The target is an AcrR family transcriptional regulator from the Terrabacteria group.

Target sequence: MNARKYLKQSAYRKIQKTPIEKLTVKDILEEAEVSKQTFYRYYQDKYALANEIYFELTQQGIIEPSQVNNEADWRRMYKQQFACFREHLPFIKHLYTSRETGCTLDFEIQSTIDFDKAYLKRKGADINDPRILFSLEAKDVGGTYAMRDWILRDMDVDDEEMVERFHLIIPQILVPYYE

Starting minibinder: PITDSAFYQPLRNAILSVKDDKGDDDAEVTVSDIDSSDLPFVRFFAFSMGMTLEEAVKAVSARL

The predicted pose of the binder on its target:
């Protein structure tokens, strides 16, 4: 625990000041006072560490994923996520500047797809149906890119309007499962 | 496969942290051992994979 905690604290502080693509593992290790061997025991690279911090910060408001059951729950989850982005904006923004493989954009796309598949399956959708999968993936990829652009513009649209926009991009085939 | 999950790596690291705190790489880890700050990783992995929390910890532990 202590080594992981020190790595996360160091990475968080450094990324607040500097885009992640400009940081090295060595930069993180020096401040954390953690060995290279210990870093690679937990993380394959700096993005793996950063994505873990990102997930921890942005999901701390969702205590039980199974409690997301309808449109109101989804809207509340988005508002909580957006509040987190605003609270940590320098850090979050500097994660989304990178387009390297395994970056936070890649991680968020995959985590959103994983979550939505489980949600839809629980609501009775056939997640093996190619039309369902196509619609889900298009929504989550497109939505995550839109969210990234908003973050990089310092979130210059208010949260309520963005919640409405994310609701409006739900593909017609999926709408019944999100009501 | 469970290693393709976005939530696999955070759960793996939560389990490793328990083993490191115990000083025993062979320690058996259950949900009650997981630090409260790591519980969201267990919950999201379990939710995404359609497992119980204990099944999730066991499945990921088996790959260490």
């Amino acid at each position: 625990m202590n080594a992981r905690k020190y790595l996360k604290q160091s990475a968080y502080r450094k990324i607040q000041k500097t885009p992640i693509e400009k940081l090295t593992v060595k930069d993180i290790l020096e401040e954390a006072e953690v060995s290279k061997q210990t870093f690679y025991r937990y993380y394959q690279d700096k993005y793996a560490l950063a994505n873990e911090i990102y997930f921890e910060l942005t999901q701390q408001g969702i205590i039980e994923p199974s409690q997301v059951n309808n449109e109101a729950d989804w809207r509340r989850m988005y508002k909580q996520q957006f509040a987190c982005f605003r609270e940590h904006l320098p850090f979050i923004k500097h994660l989304y500047t990178s387009r390297e493989t395994g970056c936070t954009l890649d991680f968020e796309i995959q985590s959103t797809i994983d979550f939505d598949k489980a949600y839809l399956k629980r609501k009775g959708a056939d997640i093996n149906d190619p039309r369902i999968l196509f619609s889900l993936e298009a929504k989550d990829v497109g939505g995550t890119y839109a969210m990234r652009d908003w973050i990089l513009r310092d979130m210059d649209v208010d949260d309520e309007e963005m919640v409405e926009r994310f609701h409006l991009i739900i593909p017609q085939i999926l709408v019944p499962y999100y009501e | 496969p469970i290693t393709d999950s976005a939530f696999y790596q955070p759960l793996r690291n939560a389990i490793l942290s328990v083993k490191d705190d115990k000083g025993d790489d062979d320690a058996e880890v259950t949900v009650s051992d997981i630090d409260s700050s790591d519980l969201p990783f267990v919950r999201f992995f379990a939710f995404s994979m359609g497992m119980t929390l204990e099944e999730a910890v066991k499945a990921v532990s088996a790959r260490l």

Every structure and every change in binding described here is a computed prediction, not a measurement.

The first step, Ala14Pro + Asp20Tyr, comes out far behind the starting design in the prediction. In the binder's first helix, Ala14 only grazes the target's Arg4, while Asp20 forms a salt bridge with its Arg41 and a hydrogen bond with its Tyr42. The variant has no reliable bound pose. Proline may distort the helix and tyrosine gives up the negative charge, so either could be responsible.

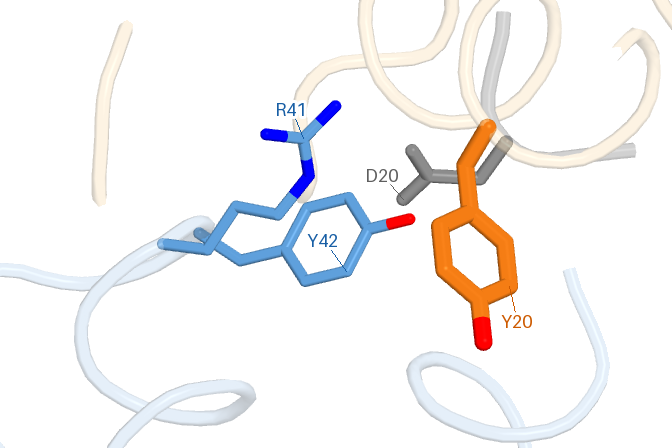
Asp20Tyr laid onto the earlier pose near target Arg41 and Tyr42, with the old side chain gray, the new one orange and target residues blue. Here and below, any dashes link polar atoms that lie close in one sampled model; the text follows the consensus of the predictions, so the two can differ.

With Ser17Ile + Asp21Trp, also in the first helix, computed binding drops sharply. Isoleucine trades the serine's hydrogen bond to target Arg4 for packing against Arg4 and Tyr42, and the binder's Asn13 loses its own packing on Arg4. Asp21 only brushes the target's Met1, and the tryptophan finds no lasting partner. The added bulk does not pay, though the two effects cannot be separated.

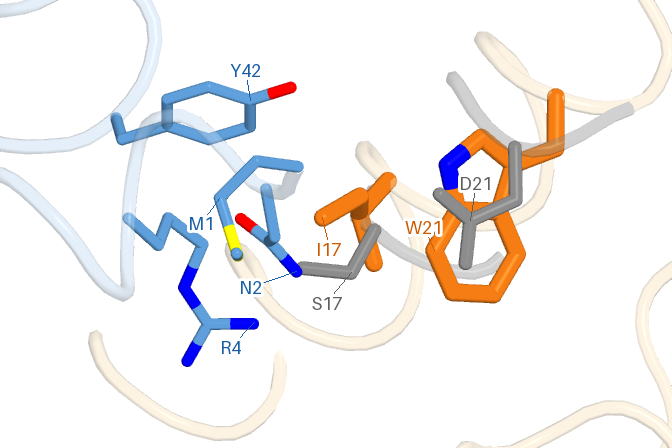
Ser17Ile + Asp21Trp with target Met1, Asn2, Arg4 and Tyr42.

Asp38Val, in the binder's second helix, scores far below the starting design. The aspartate makes a salt bridge with target Arg4, and with valine there the model cannot place the binder with confidence. This single mutation suggests that the charge pair helps anchor the complex, although valine's poor fit to helices may add to the cost.

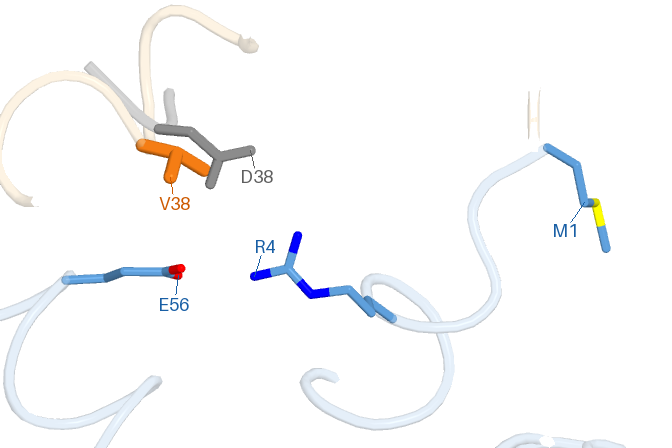
Asp38Val with target Met1, Arg4 and Glu56.

Arg12Pro + Asp38Leu also falls far behind in the prediction. The binder's Arg12 normally donates a hydrogen bond to the backbone of target Arg41, which proline cannot do, and leucine again removes the acid facing Arg4. No dependable pose emerges. Leucine suits a helix better than valine, but with a new proline in the first helix this step cannot test position 38 alone.

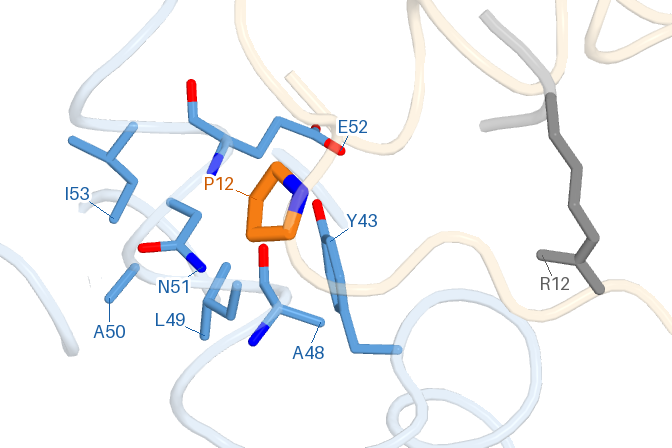
Arg12Pro laid onto the earlier pose, with target Tyr43 and the stretch from Ala48 to Ile53.

Arg43Asp leaves computed binding about where it was. From the second helix, the arginine forms a salt bridge with target Glu64, bonds to the backbone of Ile63 and rests on Pro65. Aspartate keeps only a faint touch on Pro65. Since even a charge reversal is tolerated, these loop contacts probably add little, perhaps because water competes for them. The starting design remains the template, the best design so far and the base for the next step.

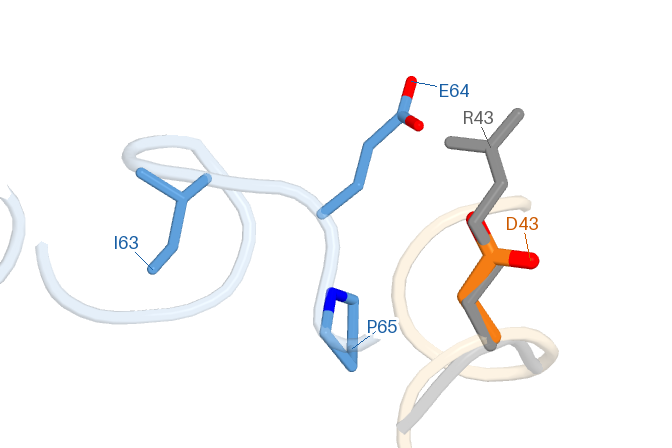
Arg43Asp with target Ile63, Glu64 and Pro65.

Next door, Phe44Tyr scores about level with the template. The binder's phenylalanine sits in a largely hydrophobic patch formed by target Phe55, Gln59, Ile62, Pro65 and Phe115. Tyrosine keeps most of that packing, lets go of Ile62 and adds a hydrogen bond to Gln59. The new bond may only repay the cost of bringing a hydroxyl into oily surroundings, and the mutation is not kept.

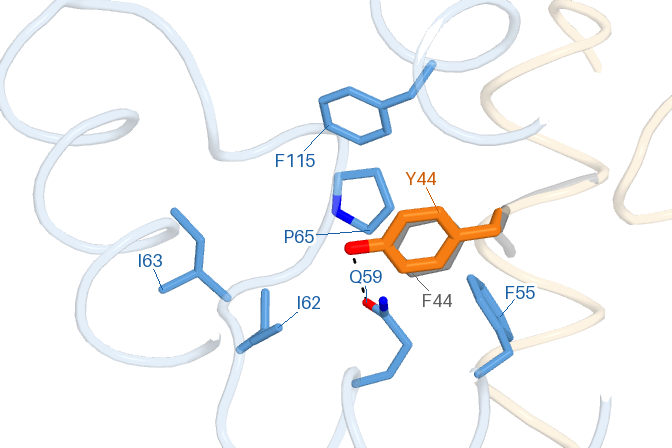
Phe44Tyr with target Phe55, Gln59, Ile62, Ile63, Pro65 and Phe115.

Phe44Met comes out ahead in the prediction and becomes the template. Methionine holds on to target Phe55, Pro65 and Phe115 while giving up Gln59 and Ile62. The gains appear along the binder's first helix: Phe7 now packs against target Asp114, Pro10 meets Phe55, and Gln9 bonds to the backbone of Ala48. A flexible side chain plausibly lets the binder settle in a way that neither rigid ring allows.

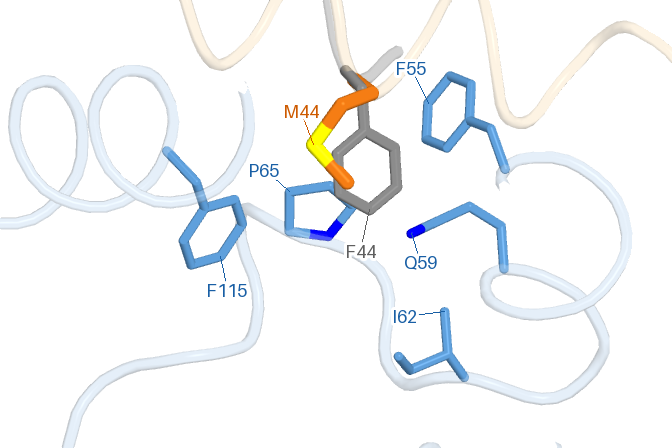
Phe44Met with target Phe55, Gln59, Ile62, Pro65 and Phe115.

Computed binding goes down with Ala6Tyr. In the loop before the binder's first helix, alanine lies against target Gln110 and Ser111 while its backbone hydrogen-bonds to Asp114. Tyrosine keeps the packing and reaches Phe107, but the backbone bond disappears. The ring may push the loop out of position, costing more than its extra surface earns.

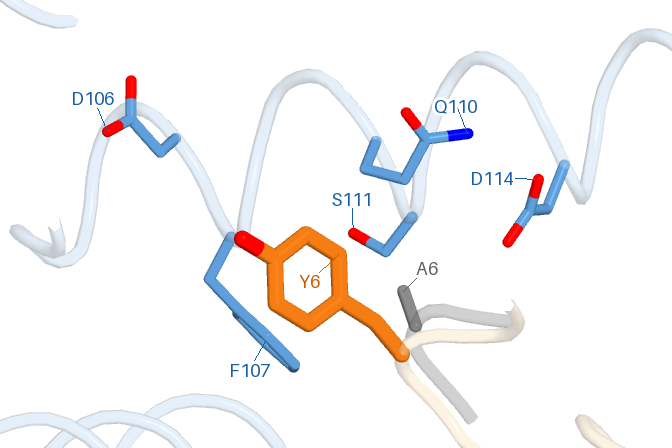
Ala6Tyr with target Asp106, Phe107, Gln110, Ser111 and Asp114.

Phe47Met scores below the template. The ring in the binder's second helix spreads across target Pro65, Ser66, Phe115, Ala118 and Tyr119, whereas methionine misses Ser66 and Tyr119. Contacts shift elsewhere too: the binder's Phe7 gains target Phe107 but leaves Asp114, and Ala6 loses its backbone bond. Unlike position 44, this site seems to need the breadth of an aromatic ring.

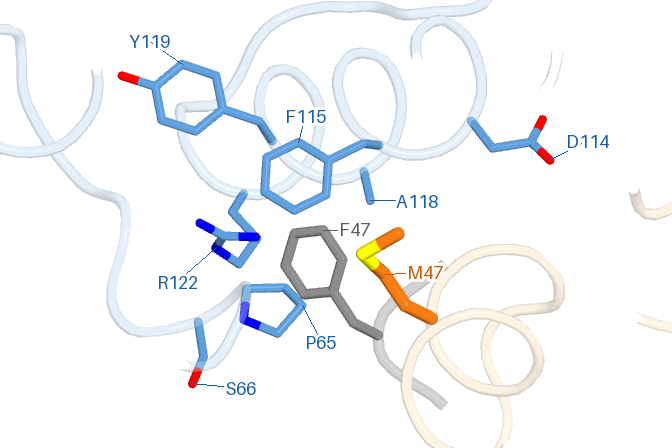
Phe47Met with target Pro65, Ser66, Asp114, Phe115, Ala118, Tyr119 and Arg122.

Ala6Phe + Asp21Arg lands far behind in the prediction. Like tyrosine, phenylalanine at binder position 6 reaches target Phe107 and forfeits the backbone bond to Asp114. The binder's Phe47 also slips off target Tyr119. Position 21 has no stable contact before or after, so the contacts do not show whether the arginine deepens the loss.

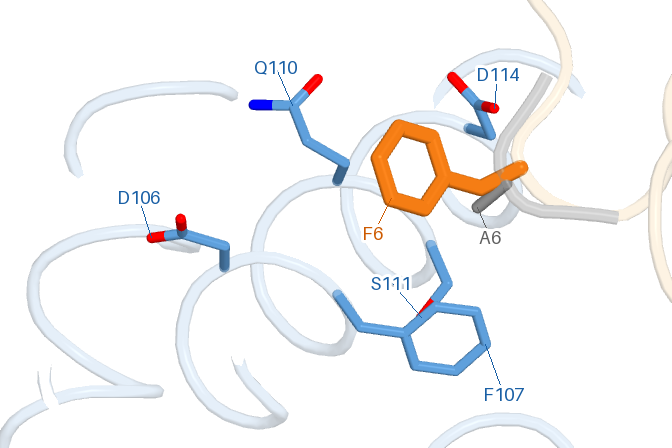
Ala6Phe with target Asp106, Phe107, Gln110, Ser111 and Asp114.

For Ala14Glu + Arg43Ala, computed binding falls steeply. Glutamate turns a glancing contact with target Arg4 into a salt bridge, while alanine gives up the bridge to Glu64 and rests on Pro65. The first-helix contacts that arrived with Met44 all vanish. Arg43 was dispensable on the earlier template, which casts some suspicion on Glu14, but neither mutation is tested alone.

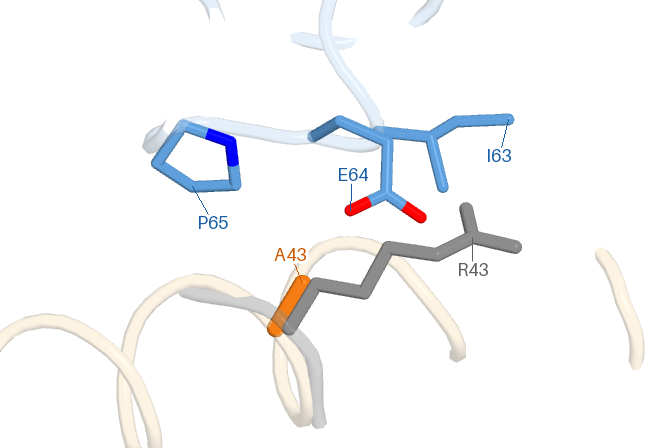
Arg43Ala with target Ile63, Glu64 and Pro65.

Phe7Leu + Asp20Tyr scores well below the template, a large drop. The binder's Phe7 spans target Phe55, Ser111 and Asp114, but the smaller leucine reaches only Phe55. Tyr20 packs against target Arg41 and Tyr42 and hydrogen-bonds to Arg41, yet it cannot form a salt bridge. The binder's Ala6, Pro10 and Leu16 lose contacts as well, suggesting that the pair loosens both ends of the first helix.

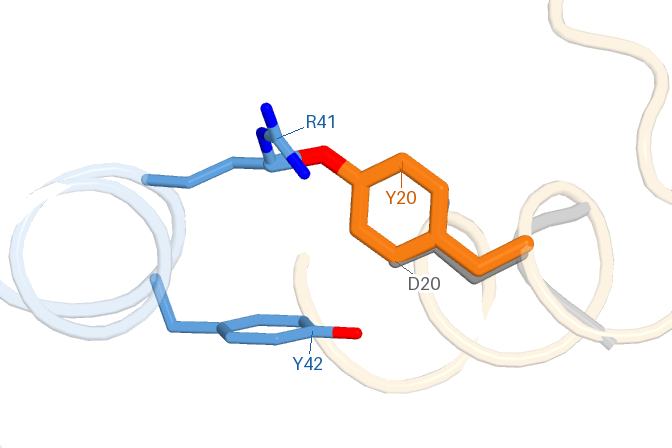
Asp20Tyr with target Arg41 and Tyr42.

Computed binding goes up with Pro10Leu + Pro40Val, and both mutations join Met44 in the template. Leu10, in the first helix, keeps the proline's contact with target Phe55 and extends to Glu52. Val40, in the second, turns a light touch on target Gln59 into real packing. The binder's Gln9 loses its bond to target Ala48, and Ser17 switches from bonding with Arg4 to packing on it. Fuller packing and two restored backbone NH groups, which can steady the helices, may explain the gain, though the credit belongs to the pair.

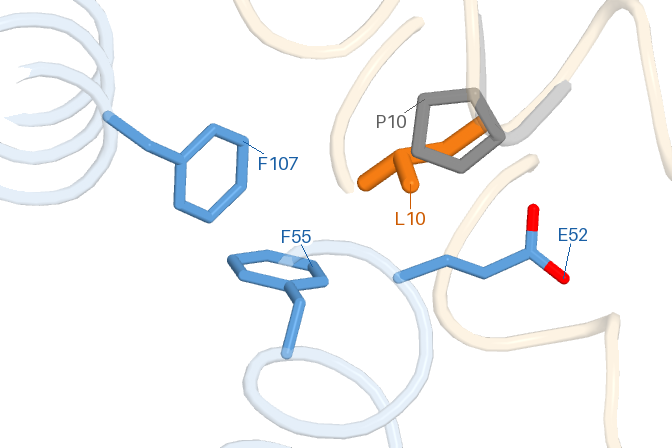
Pro10Leu with target Glu52, Phe55 and Phe107.

Asp4Asn + Ala6Ile comes out far behind in the prediction. Both sit in the binder's opening loop, where Asp4 only skims target Asp114 and asparagine holds nothing consistently. Ile6 meets target Phe107 but loses Gln110, Ser111 and the backbone bond to Asp114. The binder's Met44 and Phe47 also shed packing. Asn4 may contribute, but every larger residue tried at position 6 breaks the same bond.

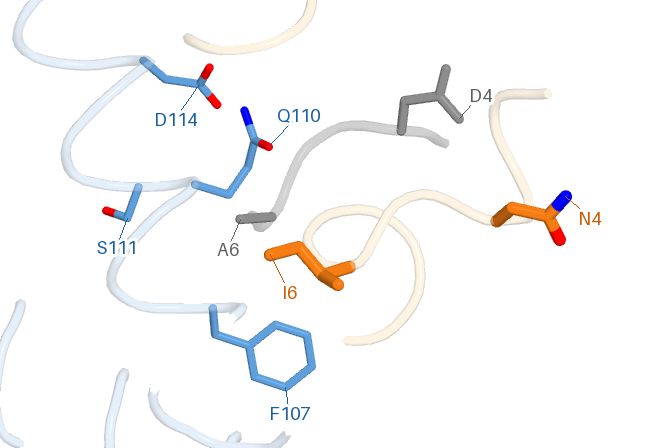
Asp4Asn + Ala6Ile with target Phe107, Gln110, Ser111 and Asp114.

Pro1Gly + Arg63Glu makes no real difference to computed binding, and the template stays. These positions, at the binder's N-terminus and in its third helix, have no sustained contact with the target in either form. The binder's Ser17 stops packing on target Arg4, apparently at little cost.

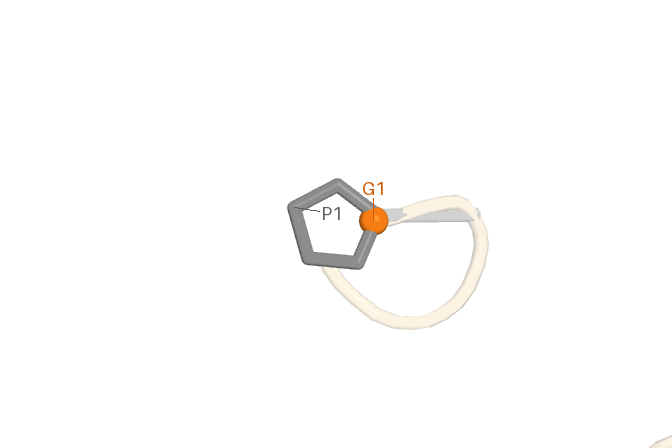
Pro1Gly, with no target residue close enough to draw.

The best design overall carries Pro10Leu + Pro40Val + Phe44Met. It scores far above the starting design, and its interface is predicted with confidence.

Final sequence: PITDSAFYQLLRNAILSVKDDKGDDDAEVTVSDIDSSDLVFVRMFAFSMGMTLEEAVKAVSARL

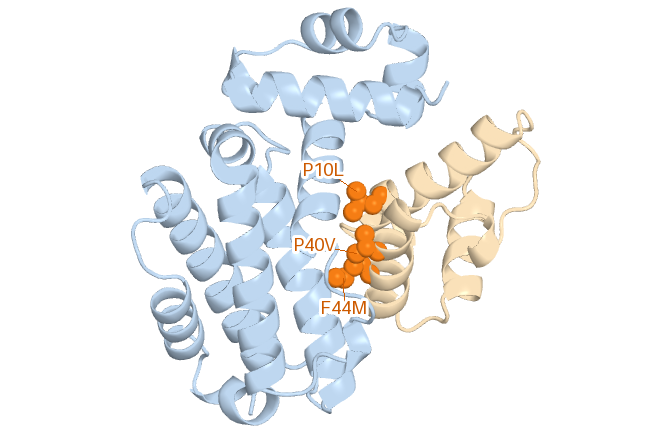
The final complex, with the target pale blue, the binder pale orange and the side chains that differ from the start as orange spheres.

For this target, the predictions favor a hydrophobic center flanked by polar anchors. Binder Phe7, Leu10, Phe41 and Met44 gather around target Phe55, with Val40 against Gln59 and Phe47 across Phe115, Ala118 and Tyr119. Position 44 does better with flexible methionine than with a ring, while position 47 prefers its ring, and position 7 probably does too. Position 6 is best left small, so that its backbone can reach target Asp114.

Among the polar anchors, the clearest case is an acid at binder position 38 facing target Arg4. The final model also pairs binder Asp20 and Asp25 with target Arg41, and has Arg12 and Asn13 bonding to the backbone of target Arg41 and Tyr42, though none of these is tested alone. Positions 1, 43 and 63 look more forgiving. The predictions argue against bulk at position 6, uncharged replacements for the anchoring aspartates and, less directly, new prolines in the first helix.